# Fitting a minibinder to Cys-tRNA(Pro)/Cys-tRNA(Cys) deacylase

How can a small helical protein cover hydrophobic side chains while satisfying the backbone groups and charges around them? This site on bacterial Cys-tRNA(Pro)/Cys-tRNA(Cys) deacylase presents all three, spread across strands, loops and helices. The binder has 79 residues. All structures and binding effects here come from computation, not measurement.

Target sequence: MSRTMNTPPATPATRALDRLGIAYEALPYAHDPDVTSYGAEAASALGLDPASVYKTLVVKLDTGRFAMACVPVSTMADLKAVAAACGAKKAVLAAEADVRRLTGYVLGGVSPLGTRSRLDVVIDAQAHEHPRVCVSGGRRGFDIRLSPDDLVRACGARVADIARADEH

Starting binder: MSKLFQALLRIREVAGDEMAEAIFLYYGEGQFDDVRHLLRELLKAGLITQEEFERFFRIMVESAGKHNFEGYKEFMARN

Backbone model:
Amino acid sequence: MSRTMNTPPATPATRALDRLGIAYEALPYAHDPDVTSYGAEAASALGLDPASVYKTLVVKLDTGRFAMACVPVSTMADLKAVAAACGAKKAVLAAEADVRRLTGYVLGGVSPLGTRSRLDVVIDAQAHEHPRVCVSGGRRGFDIRLSPDDLVRACGARVADIARADEH
Amino acid sequence: MSKLFQALLRIREVAGDEMAEAIFLYYGEGQFDDVRHLLRELLKAGLITQEEFERFFRIMVESAGKHNFEGYKEFMARN
Repeated sequence: MSRTMNTPPATPATRALDRLGIAYEALPYAHDPDVTSYGAEAASALGLDPASVYKTLVVKLDTGRFAMACVPVSTMADLKAVAAACGAKKAVLAAEADVRRLTGYVLGGVSPLGTRSRLDVVIDAQAHEHPRVCVSGGRRGFDIRLSPDDLVRACGARVADIARADEH
Repeated sequence: MSKLFQALLRIREVAGDEMAEAIFLYYGEGQFDDVRHLLRELLKAGLITQEEFERFFRIMVESAGKHNFEGYKEFMARN
């Protein structure tokens, strides 16, 4: 416990940031193994604005390719907008077996960084409304916080309006 | 007899195949904030009760990681 607080977990995501020389804040948090960690729990546990906490979805495009979409946990992804941002017409959420195969991560710990296979990444434009945003660090109970510009650069991401606008 | 699949059968009955499948796929990716959001849409539409909303969400969280899409498809095709 205390070792991980002072020495952040070595995950594919943290290794990707380290290789790029990108600074980030490691944010471990306690989660009950009988309760699945999800965005509202993570934001509350870390004392963060939920609008600055981002979830990562894996989608399958009508082209047969896969992509990742990062949107605030308080919203849902607009899958048509995600497809359009990727030059495709249609996207559906990927099945969990494809997520594990392509990313190498476990459920609840999917990061847009350091995935096993290279995937296109789209990050919702609202990320730039925050000096820093929070994404999964690549395992449950571990998030990372960095500037949205650094996240975009680290992922080689496109930025688009991909969150559903009706969230209040 | 899985409580998760029973909940999804009820959701299919009140909201259709596409909604049940979407909820399962979000569940499968561990996106429980999205699961909650979709269940809340069903509640607001009057398609499920508050008790069903709370129960279905709890079942999905408690079932995390226990079911896959192939099993979902087989079960739903048989029922």

Each mutant makes one change to the parent sequence, meaning the best binder so far, and is compared with it.

## Helices 2 and 3 and the approach to helix 5

Q: What is the best estimate for Asn68→Thr: does it strengthen, weaken or preserve binding?

A: It strengthens binding, by this estimate. Both side chains, in a binder loop, only graze target Glu96. Elsewhere, binder Asp33 gains contact with target Ser37, but the contacts do not clearly explain the improvement. Thr68 joins the parent sequence.

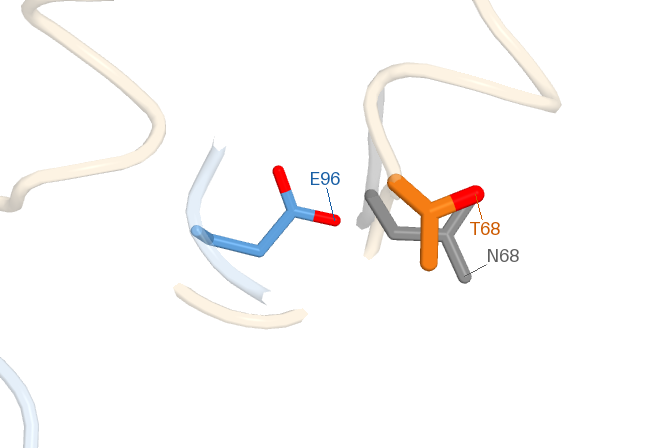
Asn68→Thr near target Glu96, with the old side chain gray, the new one orange and target residues blue. The close-ups each come from a single predicted structure, whose polar contacts are dashed; the text counts only contacts that most of the models share.

Q: Would swapping the parent sequence for the Phe69→Arg mutant improve binding?

A: No, a large setback is predicted. Phe69, in binder helix 5, rests against target Ala95 and makes a backbone hydrogen bond to target Glu96. The mutant cannot be placed reliably, so its contacts are unknown. A flexible, charged side chain may be a poor substitute for a ring against alanine.

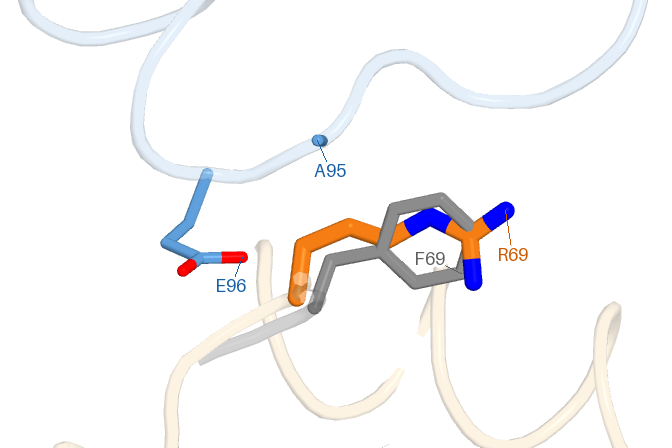
Phe69→Arg laid onto the parent's pose, with target Ala95 and Glu96.

Q: Should I expect Leu38→Val to boost binding?

A: No, expect a steep decline. Leu38, in binder helix 3, lies against target Met76. Valine is also hydrophobic, but it is shorter and branches near the backbone, which suits helices less well. Either feature could matter, though the mutant's position on the target is too uncertain to tell.

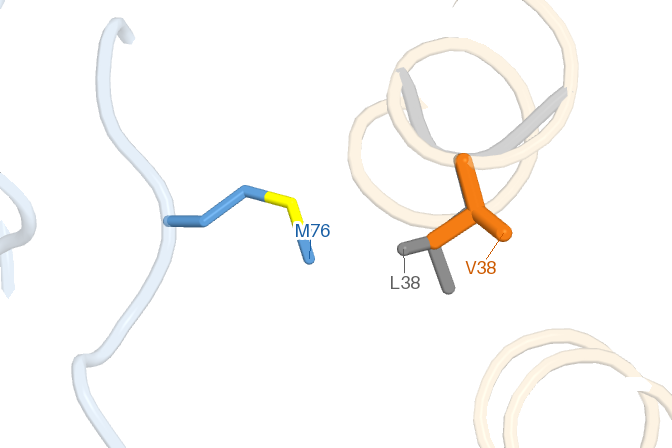
Leu38→Val laid onto the parent's pose, with target Met76.

Q: Can I order Glu29→Gln without worrying about losing binding?

A: Yes, predicted binding improves greatly. At this helix 2 position, both residues hydrogen-bond to the backbone of target Val58 and Ala94 and nestle among target Val58, Leu93 and Val99. A neutral amide probably costs less to bury than a carboxylate, and it can donate hydrogen bonds as well as accept them. The gain comes although binder Phe32 leaves target Tyr38 and binder Phe57 leaves target Thr36. Gln29 is carried forward with Thr68.

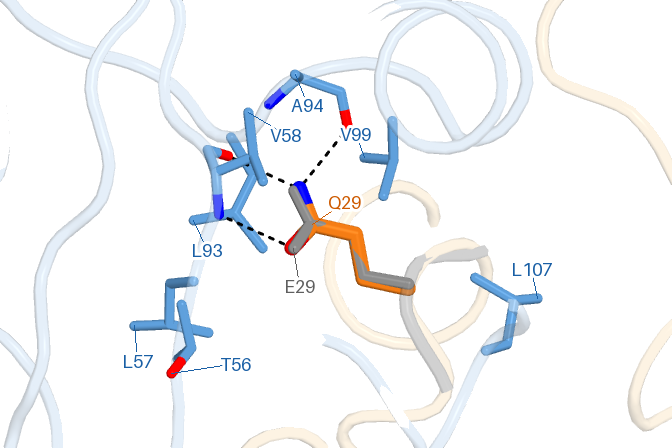
Glu29→Gln among target Val58, Leu93, Ala94 and Val99.

Q: Is complex formation favoured or disfavoured by Phe69→Tyr?

A: Neither; predicted formation is about the same. Tyrosine keeps the contact with target Ala95 and the backbone bond to target Glu96, suggesting that the ring does the packing and the hydroxyl adds little. The parent keeps Phe69.

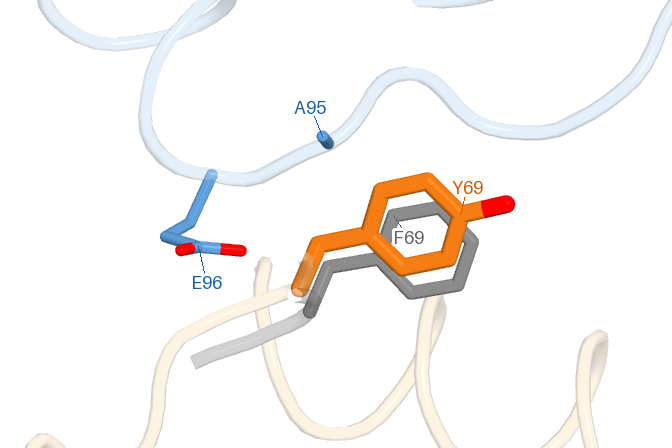
Phe69→Tyr beside target Ala95 and Glu96.

Q: Does Phe32→Tyr strengthen, weaken or preserve binding, as best we can estimate?

A: It preserves binding, by this estimate. Either ring on binder helix 3 leans on Thr36 in a target loop, and the added hydroxyl finds no bonding partner on the target. Phe32 stays.

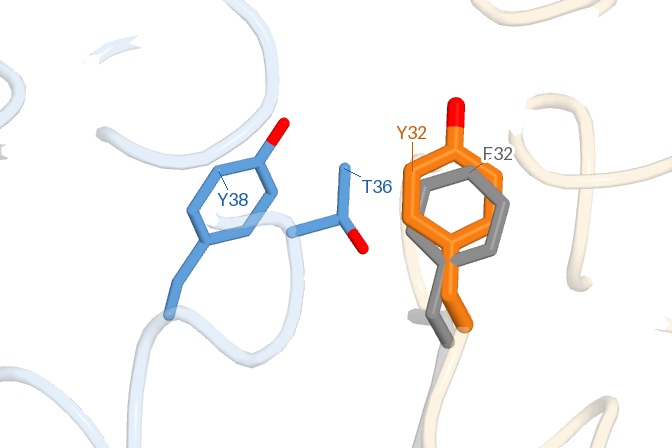
Phe32→Tyr with target Thr36 and Tyr38.

## Around target Met76 and the Leu93–Glu96 stretch

Q: Would the Gly28→Ser mutant be an improvement on the parent sequence?

A: No, it is a predicted setback. Gly28, in binder helix 2, only brushes target Glu96 and Leu107. Serine presses against Glu96, while binder Val61 loses target Thr36. Even a small side chain here may nudge the binder out of position.

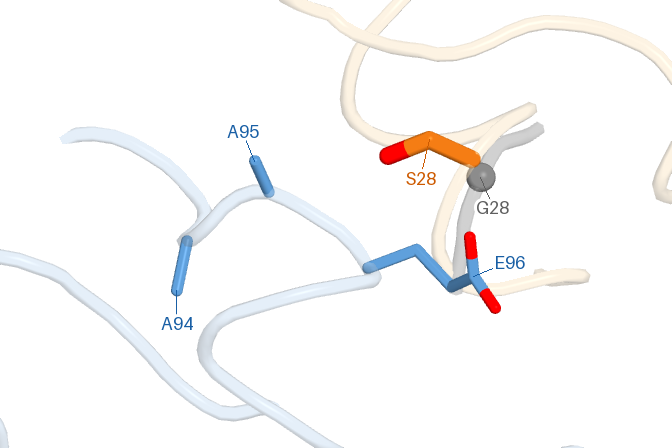
Gly28→Ser beside target Ala94, Ala95 and Glu96.

Q: Is Tyr26→Met likely to boost binding?

A: No, expect a decline. Tyr26, on binder helix 2, spans target Met76 and Leu93. Methionine reaches only Leu93, and the salt bridge from binder Glu41 to target Arg164 disappears. A broad ring seems to cover this hydrophobic patch better than a slender chain.

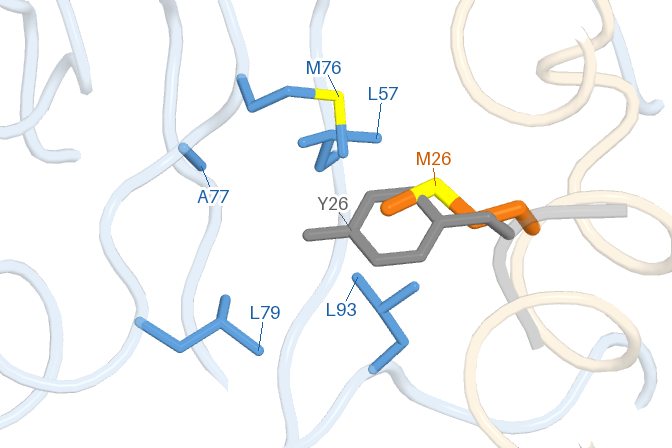
Tyr26→Met with target Leu57, Met76 and Leu93.

Q: Can I order Leu38→Lys without risking binding?

A: No, binding is predicted to drop. Lysine retains contact with target Met76 but brings its positive charge close to target Arg164. Repulsion plausibly outweighs a new hydrogen bond from binder His37 to target Asp166.

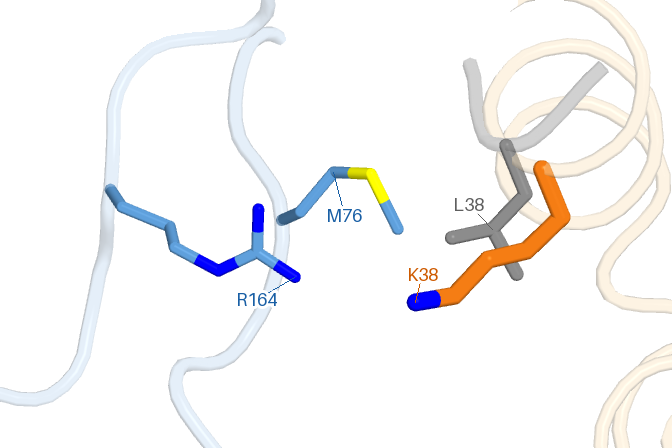
Leu38→Lys near target Met76 and Arg164.

Q: Does Leu25→Val favour or disfavour complex formation?

A: It strongly disfavours it, by this prediction. Leu25, on binder helix 2, touches target Leu93 and Ala95. The shorter valine keeps only Leu93, and binder Glu41 loses its salt bridge to target Arg164. Reduced reach and a poorer fit to the helix may both contribute.

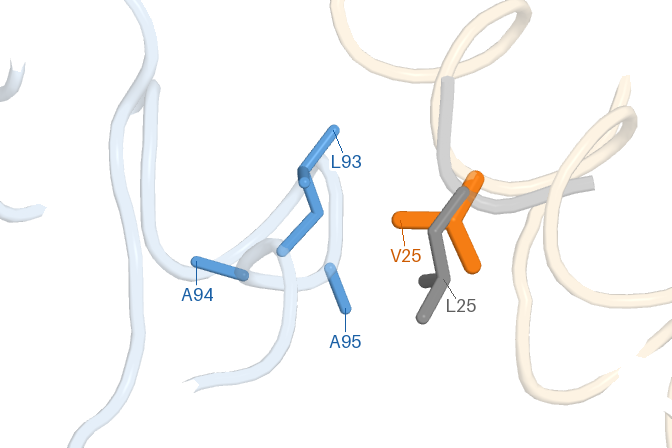
Leu25→Val beside target Leu93, Ala94 and Ala95.

Q: What is the estimate for Gln29→Tyr: stronger, weaker or unchanged binding?

A: Much weaker, by this estimate. Tyrosine still hydrogen-bonds to the backbone of target Val58 and Ala94, but it lies against target Leu57 and Leu107 instead of Val58, Leu93 and Val99. Binder Phe69 also loses its backbone bond to target Glu96. The ring is probably too bulky to sit where glutamine does.

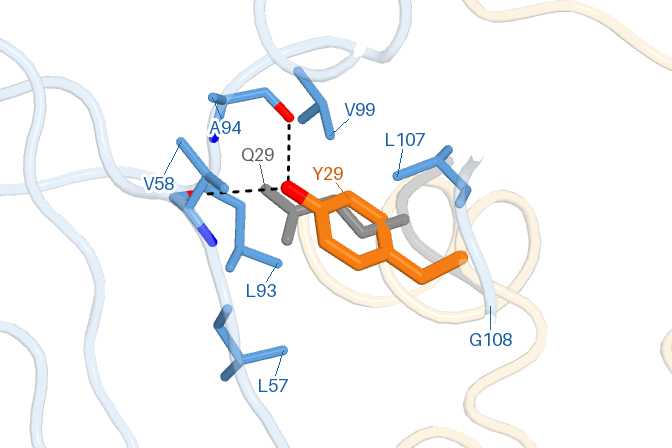
Gln29→Tyr among target Leu57, Val58, Ala94 and Leu107.

## The target's Thr36 loop and hydrophobic patch

Q: Would replacing the parent sequence with the Val61→Arg mutant improve binding?

A: No, it is predicted to be a lateral move. Val61, on binder helix 4, sits against target Thr36, whereas arginine scarcely meets it. That contact appears to contribute little on its own. The parent is unchanged.

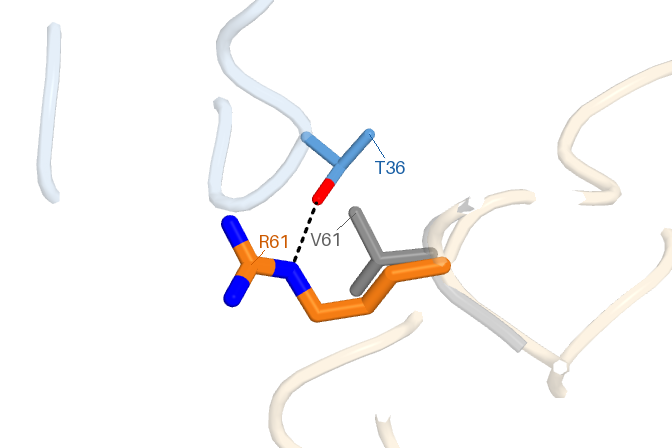
Val61→Arg near target Thr36.

Q: Should I expect a boost from Val61→Gln?

A: No, expect essentially no change. Glutamine trades valine's packing against target Thr36 for a hydrogen bond to it. Threonine offers both a methyl and a hydroxyl, which may explain why either partner serves. Val61 stays.

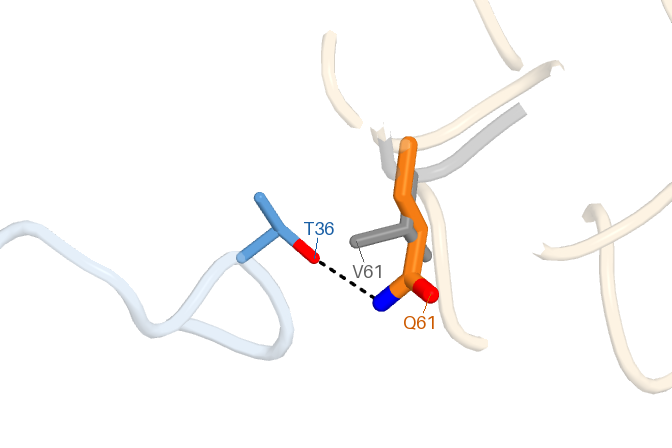
Val61→Gln beside target Thr36.

Q: Can I order Leu38→Asp and count on keeping binding?

A: No, computed binding drops. Aspartate hardly reaches target Met76, which leucine covers. Binder Gln29 loses target Leu93 and binder Glu41 loses its bridge to target Arg164, although binder His37 now touches and hydrogen-bonds to target Asp166. The changes at position 38 together suggest a need for leucine's reach without a charge, but the contacts do not explain why valine fares worst.

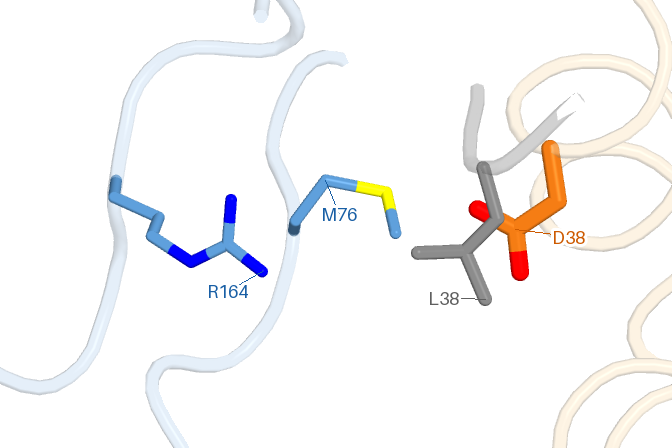
Leu38→Asp with target Met76 and Arg164.

Q: Is the complex favoured or disfavoured by Tyr26→Ile?

A: Disfavoured, as modelled. Like methionine, isoleucine keeps target Leu93 but gives up target Met76. Binder Gln29 also slips off Leu93, while binder Phe32 regains target Tyr38. Hydrophobicity alone seems insufficient without the ring's span.

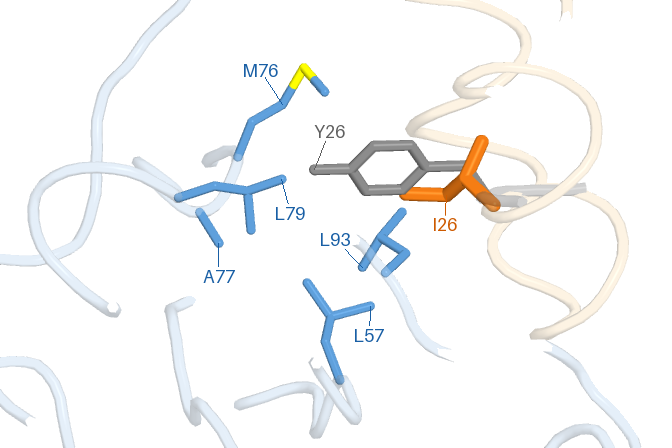
Tyr26→Ile with target Leu57, Met76 and Leu93.

Q: At a best estimate, does Phe32→Ser strengthen, weaken or preserve binding?

A: It preserves binding, by this estimate. Serine still touches target Thr36 and adds hydrogen bonds to the backbone of target Thr36 and Ser37, while binder Val61 loses Thr36. The polar bonds may make up for the missing ring. The parent keeps Phe32.

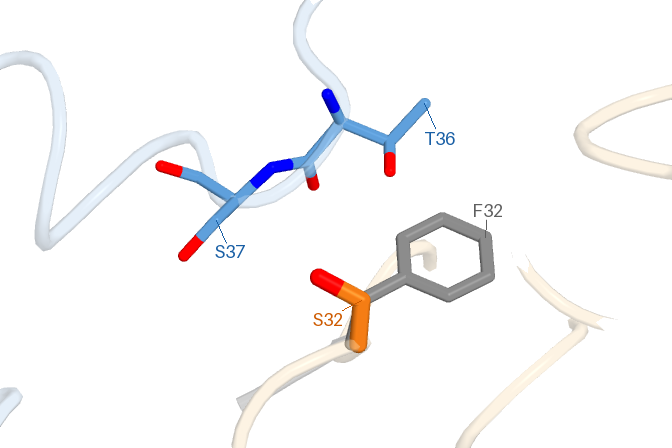
Phe32→Ser beside target Thr36 and Ser37.

Q: Would trading the parent sequence for the Leu25→Tyr mutant be an improvement?

A: No, a setback is predicted. Tyrosine keeps target Leu93 and Ala95 and adds Ala94, but other contacts shift. Binder Asp33 exchanges its hydrogen bond to target Ser37 for contact with target Gly39 and a bond to its backbone, and binder Phe32 meets target Tyr38. Meanwhile, binder Gln29 loses target Leu93 and binder Val61 loses target Thr36. The larger ring may fit only by displacing the binder, so Leu25 stays.

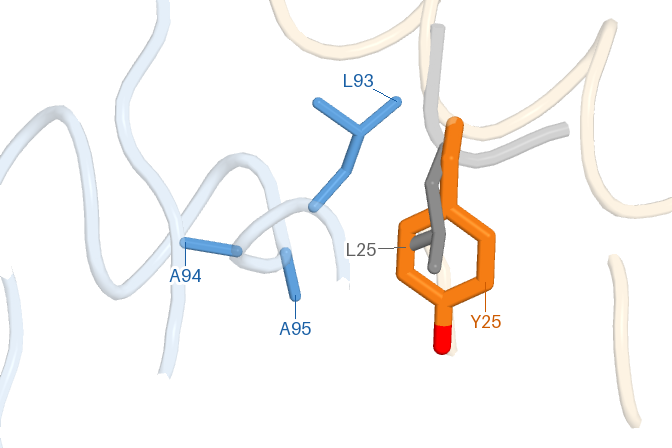
Leu25→Tyr beside target Leu93, Ala94 and Ala95.

## The whole interface

The best design carries Asn68→Thr and Glu29→Gln, and its predicted binding is far better than that of the starting sequence.

Final binder: MSKLFQALLRIREVAGDEMAEAIFLYYGQGQFDDVRHLLRELLKAGLITQEEFERFFRIMVESAGKHTFEGYKEFMARN

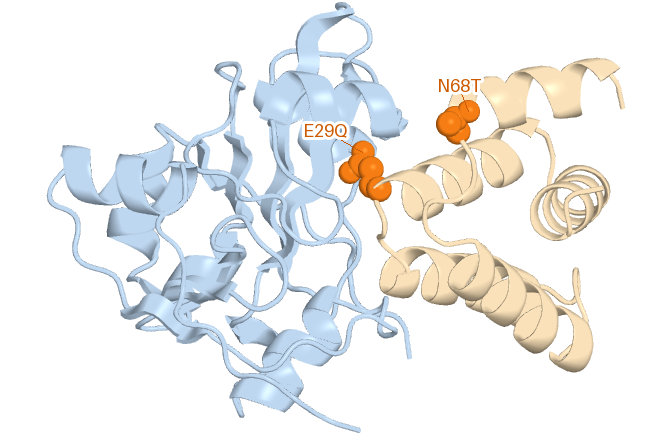
The final complex, with the target pale blue, the binder pale orange and the changed side chains, Gln29 and Thr68, as orange spheres.

The predictions favour a neutral amide at binder position 29, bonded to the backbone of target Val58 and Ala94. Around it, they favour closely fitted hydrophobic groups: binder Leu25 against target Leu93 and Ala95, binder Tyr26 across target Met76 and Leu93, binder Leu38 against target Met76, and phenylalanine or tyrosine at binder position 69 against target Ala95. Threonine is preferred to asparagine at 68, for unclear reasons.

Binder Gln31 and Asp33 hydrogen-bond to target Thr56 and Ser37, and binder Asp34 and Glu41 pair with target Lys55 and Arg164, though no mutant tests these residues directly. Binder positions 32 and 61, facing target Thr36, accept polar replacements with little predicted effect.

On the binder, the predictions argue against an acid or a bulky ring at 29, shorter or bulkier residues at 25, valine or a charge at 38, removing the rings at 26 and 69, and enlarging Gly28 even to serine.